Client: The target is an outer membrane protein beta-barrel domain-containing protein from a Pseudomonadota bacterium.

Target sequence: MQRLFLCLALLFASPLFANSKSLFVNGVYAATYGDIGWDQGDWRDNNYSAFRLKAGLQLLRIDFVSLTLGYQKVGFYTAIHKWDGDTKLAFDYRGPLLEVHLFPESLIGFSAAGFWGSGYSFMNTPSQYSAQARAACTGANGCTIESERSSLSVSEYTAYVTVKVARGLQLFAGAGSRNVTGDPEYDFRRGQGNVREKFGDAGKWKESSGLLLLGLRGTTL

Starting minibinder: MDEIDKNTSEHVKLIFKLMVTEQLLELALEDDDADDEEIEELEEKITDYKEKIAKLAEKFIKYFLNN

Predicted starting complex, target first:
């Protein structure tokens, strides 16, 4: 599904690249934007704030509507506050996005984006390990699970209100949803050494969560 | 993947640099005391940033077509 949307967007944009002076092949600048933002949300029952970078290129502009193809990176690393000691949670995911901008040059504007990416997460919160991992460790003497590392498949749908604060500078606030599928690999300590193990499809986890976003956009749209 | 991440970070940085430089040029053009050398330097920076952004645009398109 994700690659189908990207293929359709690129096929739609191909004639515009050939015919649009605002998009180019020979080094002439097209209209773009770059975002620095922060988001709040939950990650498997852990509250977090993440740093978010986004950059996009205009594919099409019709009057007050702009469509952009972009790339987004989202990352978080810190020890999660817990009463019983340090717990590390980290994630980093990235990929393409498509974004529609309404009234991009106005005092108040609106944007909506779809994102489809992949990445990695790390977690060492024992209560959140899969039942299969815990069962495998319970059945082996001297076993502990030290961490969970997951490869991620992520989709996001987000919407923003933008406020122009100067030429080429906007503040944005937004909200959205995130859907994550994780394929975990567990680091087991079994007596004399560590063993890494996956549990196939049955070990995968899924999470849907809300996002609250705030940030700054530099733009030439 | 690592290269596209570097290009994204550089793209964001260049956008904000371009924005600031365009604001400085606007202020210089409104200032009766600004000289032609200052305006020319700002215009050269704007052209340079736009060229660098254009090269990054080509890299983004290439990566999306290959991934």

Consultant: Every structure and every effect on binding here is computed, not measured.

Client: What happens with Phe60Met, in the binder's second helix, together with Asn67Gln at its tail?

Consultant: The pair is predicted to stabilize the complex and becomes the working design. Phe60 rested on target Leu57, while the flexible Met60 also reaches Ala55 and Gly70. Gln67 only grazes the target, so methionine seems the likelier contributor, though this variant cannot separate them.

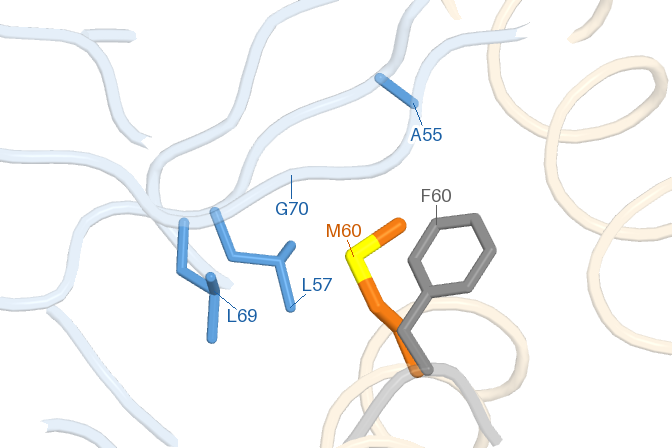
Phe60Met beside target Ala55, Leu57 and Gly70, with the old side chain gray, the new one orange and target residues blue. Here and below, any dashes link polar atoms that lie close in one sampled model; a bond that most other predictions lack is treated as absent in the text.

Client: How about His11Ser in the first helix with Phe64Tyr in the second?

Consultant: That gives a large predicted loss. His11 lay against target Thr32 and Ala55, and Phe64 against a patch including Leu69, Gly70 and Pro96. Serine removes bulk and tyrosine adds a hydroxyl in greasy surroundings. Either could be responsible, and no reliable binding arrangement emerges.

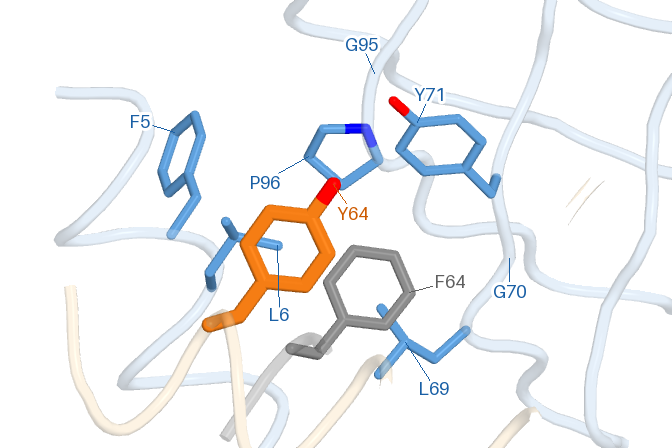
Phe64Tyr near target Leu69, Gly70, Tyr71 and Pro96.

Client: And Thr8Leu, in the first helix?

Consultant: It is predicted to destabilize the complex severely. Thr8 nestles against target Lys54 and Tyr71, where leucine may be too bulky, although the variant's placement is too uncertain to show that.

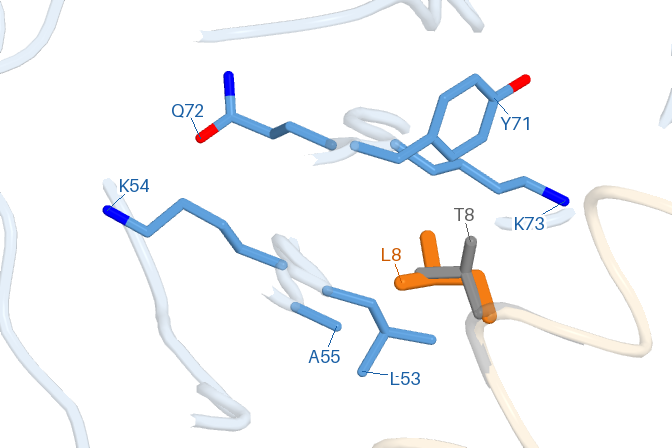
Thr8Leu among target Lys54, Ala55, Tyr71 and Lys73.

Client: What does Met60Phe do, with Gln67 left in place?

Consultant: The reversal is a predicted loss. The ring touches target Leu57, Leu69, Gly70 and Tyr71 but gives up Ala55, and binder Phe64 loses Gly70. This isolates the benefit of Met60, which perhaps fits beside Phe64 more easily than a rigid ring.

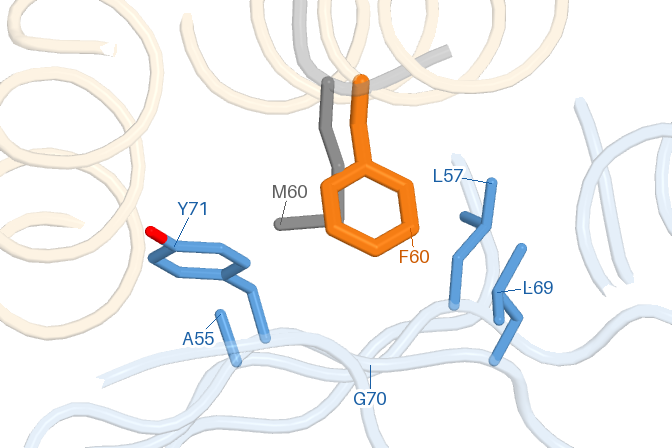
Met60Phe beside target Ala55, Leu57, Leu69, Gly70 and Tyr71.

Client: What about Glu26Gln, further along the first helix?

Consultant: Predicted stability falls sharply. Glu26 forms a salt bridge with target Arg167, and the variant has no trustworthy docked position. Glutamine is similar in size but neutral, which suggests that the charge matters.

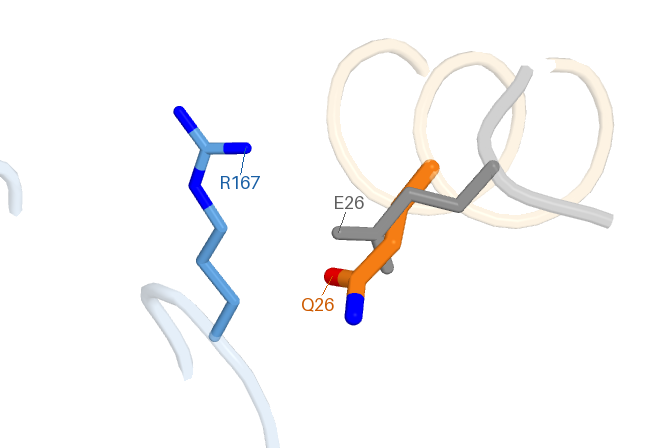
Glu26Gln next to target Arg167.

Client: How does Thr8Phe fare?

Consultant: It brings a large predicted loss, with no dependable model of the complex. As with leucine, the space threonine occupies against target Lys54 and Tyr71 may be too tight.

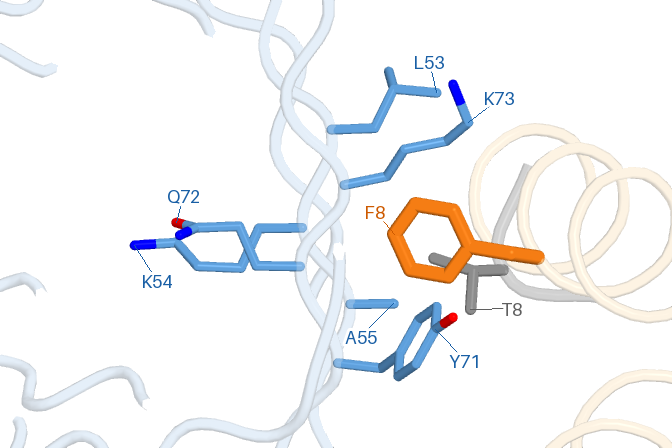
Thr8Phe among target Lys54, Ala55, Tyr71 and Lys73.

Client: And Thr8Ser combined with Val12Phe, one turn along?

Consultant: Together they are predicted to destabilize the complex greatly, leaving its arrangement uncertain. Serine drops a methyl group beside target Lys54 and Tyr71, while phenylalanine could crowd Gly34 and Ile36, where Val12 sat. Neither replacement can be blamed individually.

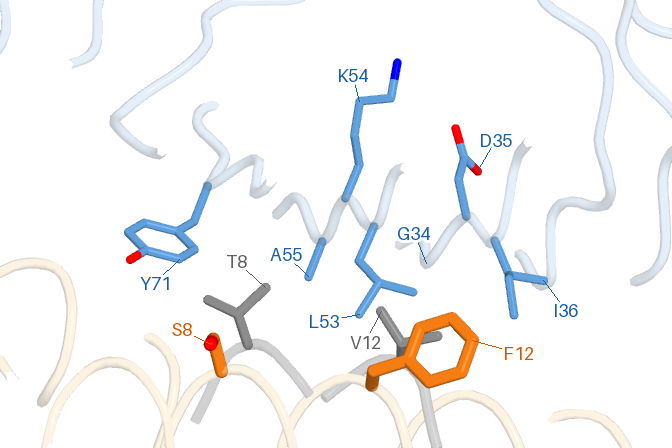
Thr8Ser and Val12Phe near target Gly34, Ile36, Lys54 and Tyr71.

Client: What comes of Leu65His, near the end of the second helix?

Consultant: A predicted gain, so His65 joins the working design. Leu65 touched target Ala9, whereas the more polar histidine just brushes Ala13. Binder Ile15 also trades target Thr32 for Thr219. These small shifts do not clearly explain the gain.

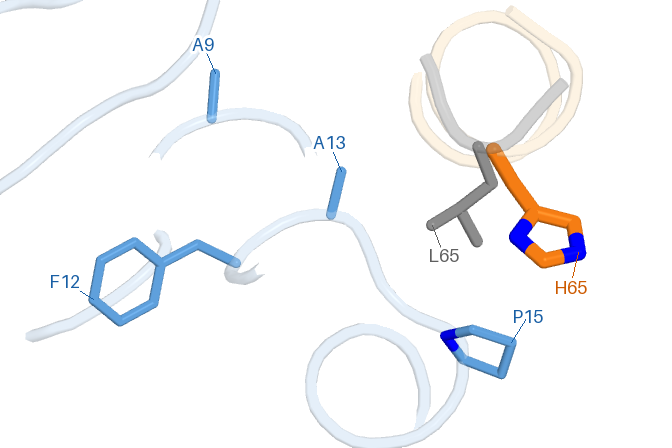
Leu65His near target Ala9, Phe12 and Ala13.

Client: And Met19Gln, in the first helix?

Consultant: This is predicted to stabilize the complex and is carried forward. Glutamine keeps methionine's contacts with target Gly168 and Leu169, and its amide adds a hydrogen bond to the Thr219 backbone. Binder Glu22 also gains a salt bridge with target Arg167. Both polar links plausibly help.

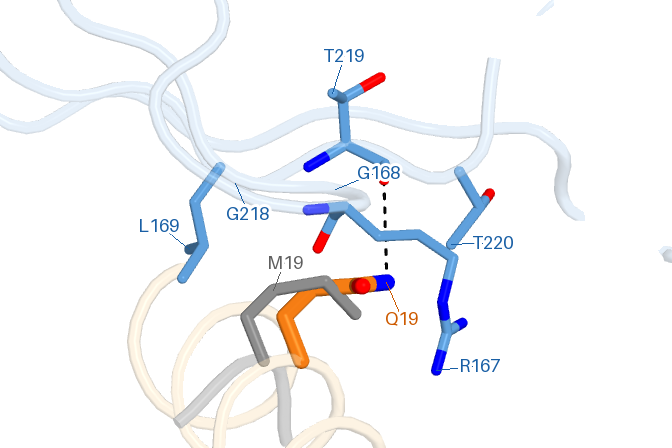
Met19Gln beside target Arg167, Gly168, Leu169 and Thr219.

Client: What does Glu26Asp do?

Consultant: Predicted stability is essentially unchanged, so Glu26 stays. The shorter aspartate still pairs with target Arg167. Set beside the glutamine variant, this suggests that negative charge matters more here than length.

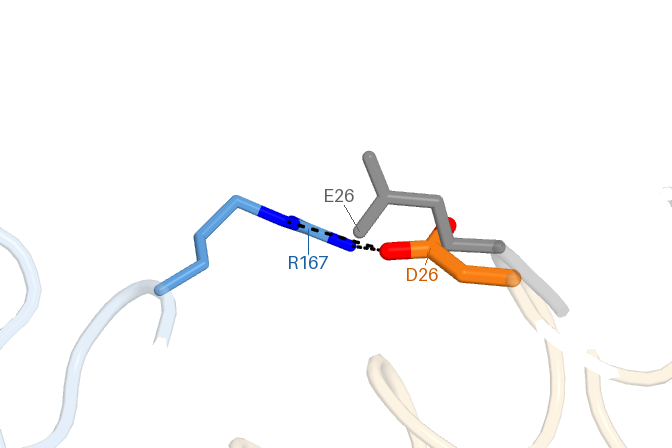
Glu26Asp next to target Arg167.

Client: How about Ala54Leu, in the second helix?

Consultant: The prediction is neutral, and alanine stays. Ala54 hardly reaches target Tyr29, while leucine settles against Val25, Gly27 and Val28. Added contact evidently need not improve the predicted binding.

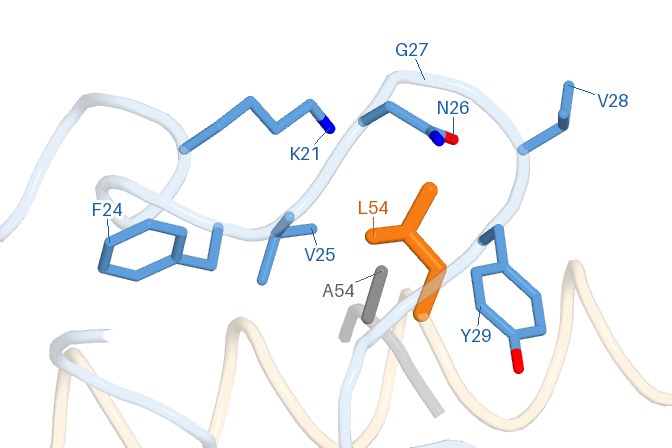
Ala54Leu near target Val25, Gly27, Val28 and Tyr29.

Client: And Met1Gln, at the binder's tip?

Consultant: It makes no appreciable predicted difference and is not kept. Both side chains only skim target Tyr71, so this end probably contributes little.

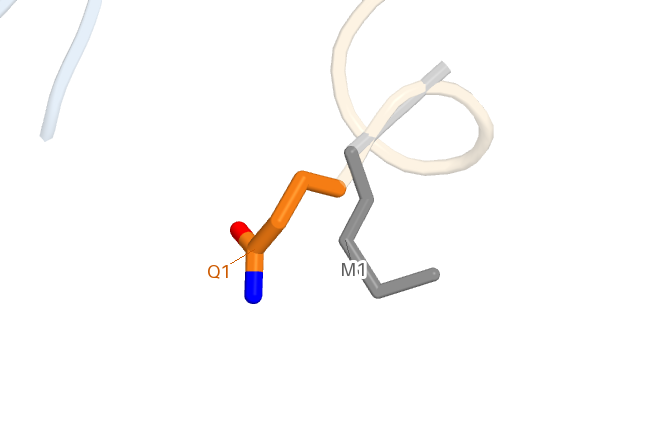
Met1Gln, with no target residue close enough to be drawn.

Client: What happens with Gln19Asn?

Consultant: The result is a predicted loss. Asparagine hydrogen-bonds to the backbone of target Gly168, but gives up the Thr219 bond and the packing against Gly168 and Leu169. Glutamine's extra carbon seems to let it pack and hydrogen-bond at once.

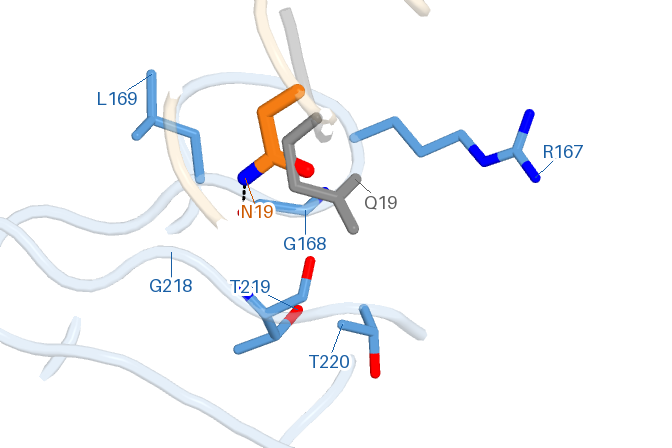
Gln19Asn beside target Gly168, Leu169 and Thr219.

Client: And Asp5Glu, early in the first helix?

Consultant: It is predicted to destabilize the complex. Both acids lie against target Lys73 and Arg94 and form a salt bridge with Arg94, so the contacts offer no explanation. The longer chain may simply fit less comfortably.

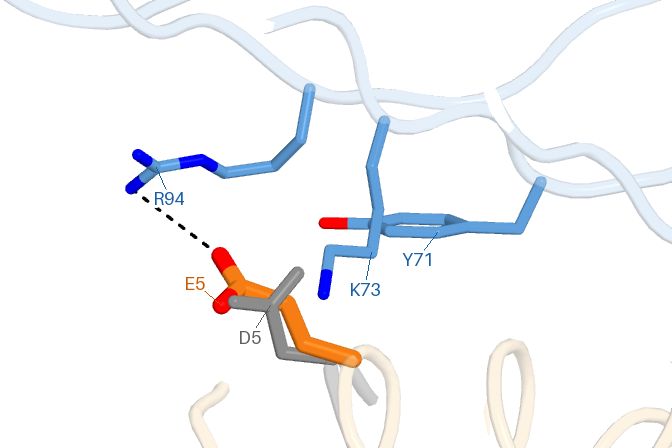
Asp5Glu near target Tyr71, Lys73 and Arg94.

Client: What about Ala54Pro?

Consultant: That is a predicted loss. Proline touches target Val28 where alanine skimmed Tyr29, and binder Gln23 loses its hydrogen bond to the target's Arg167 backbone. Since leucine is tolerated, the likely cause is proline's tendency to disrupt a helix.

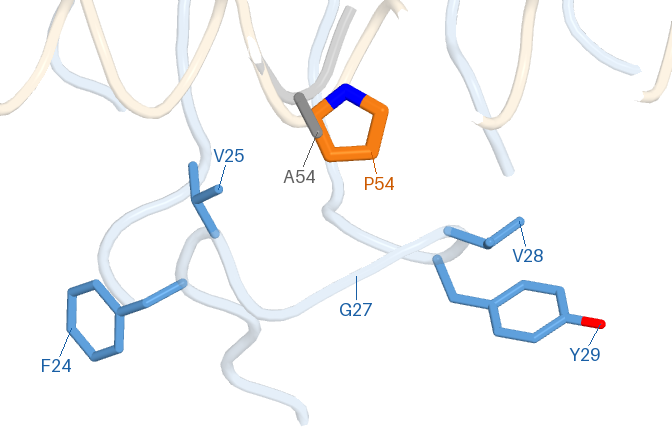
Ala54Pro near target Val25, Val28 and Tyr29.

Client: How does Asp5Trp turn out?

Consultant: The predicted loss is large. Tryptophan leans on target Tyr71, abandoning Lys73 and the Arg94 salt bridge. The binder's Ser9 also loses its hydrogen bond to Lys73, and Glu22 its bridge to Arg167. A bulky neutral ring appears ill suited to this positive patch.

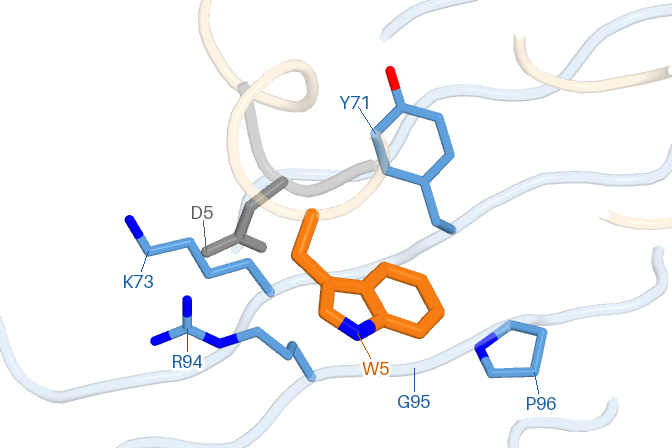
Asp5Trp near target Tyr71, Lys73 and Arg94.

Client: And Lys50Ile with Ala57Leu, both in the second helix?

Consultant: The pair is predicted to destabilize the complex strongly. Ile50 reaches target Tyr29, where Lys50 had no lasting contact, and the binder's new leucine meets target Leu57, as alanine did. Crowding or the lost charge might matter, but the contacts settle nothing.

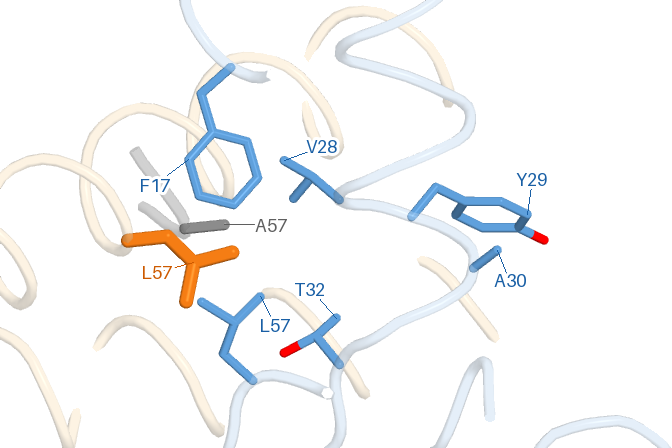
Binder Ala57Leu near target Tyr29, Thr32 and Leu57.

Client: What does Thr8Phe do in the current working design?

Consultant: Again there is a large predicted loss. The ring keeps threonine's contacts with target Lys54, Tyr71 and Lys73 and adds Leu53 and Ala55. However, binder Ser9 loses its hydrogen bond to Lys73, and His11 loses both its Thr32 bond and its Ala55 contact. The bulk probably pushes these neighbors off their partners.

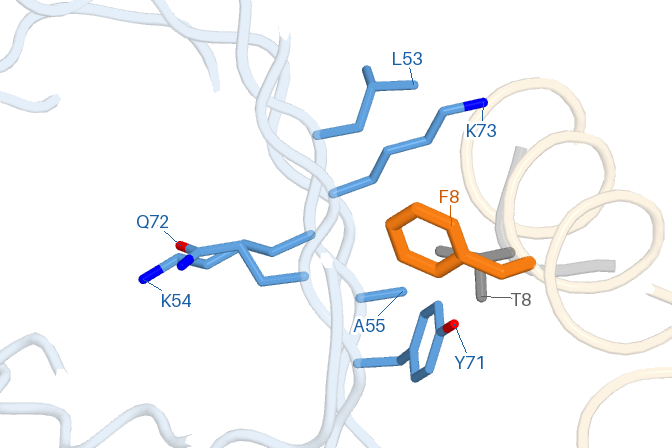
Thr8Phe among target Leu53, Lys54, Ala55, Tyr71 and Lys73.

Client: Which design is best overall?

Consultant: The one carrying Met19Gln, Phe60Met, Leu65His and Asn67Gln. It shows a large predicted gain over the start, with a confidently modelled interface.

Final sequence: MDEIDKNTSEHVKLIFKLQVTEQLLELALEDDDADDEEIEELEEKITDYKEKIAKLAEKMIKYFHNQ

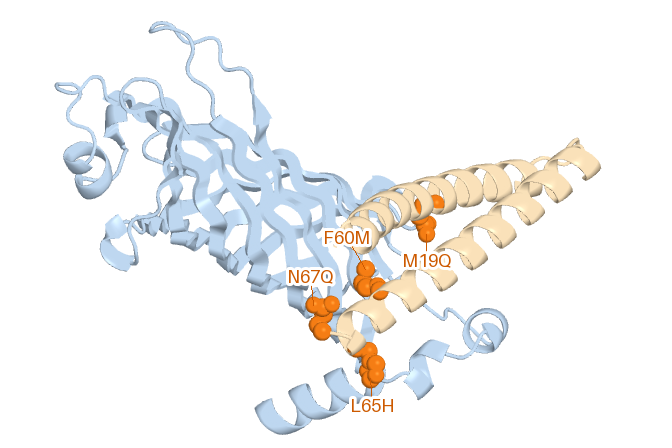
The final complex, with the target pale blue, the binder pale orange and side chains that differ from the start as orange spheres.

Client: So what does this target want from a binder?

Consultant: The predictions favor two helices lying against its strands, with a largely hydrophobic center and charged anchors on either side. On the first helix, they favor the short acid Asp5 against target Arg94, compact Thr8 against Tyr71, Gln19 reaching the Thr219 backbone, and either acid at position 26 facing Arg167.

In the modelled center, binder Val12, Ile15 and Phe16 cover the surface around target Ile36 and Gly218, while His11 meets Thr32. None was varied alone. On the second helix, flexible Met60 is favored against target Leu57, with Phe64 beside it on Leu69 and Pro96. Histidine is favored over leucine at position 65, for unclear reasons.

The predictions argue against bulk at binder positions 5 and 8, shortening Gln19, neutralizing Glu26 and putting proline at position 54. They favor keeping the existing hydrogen bonds and salt bridges over simply touching more of the target.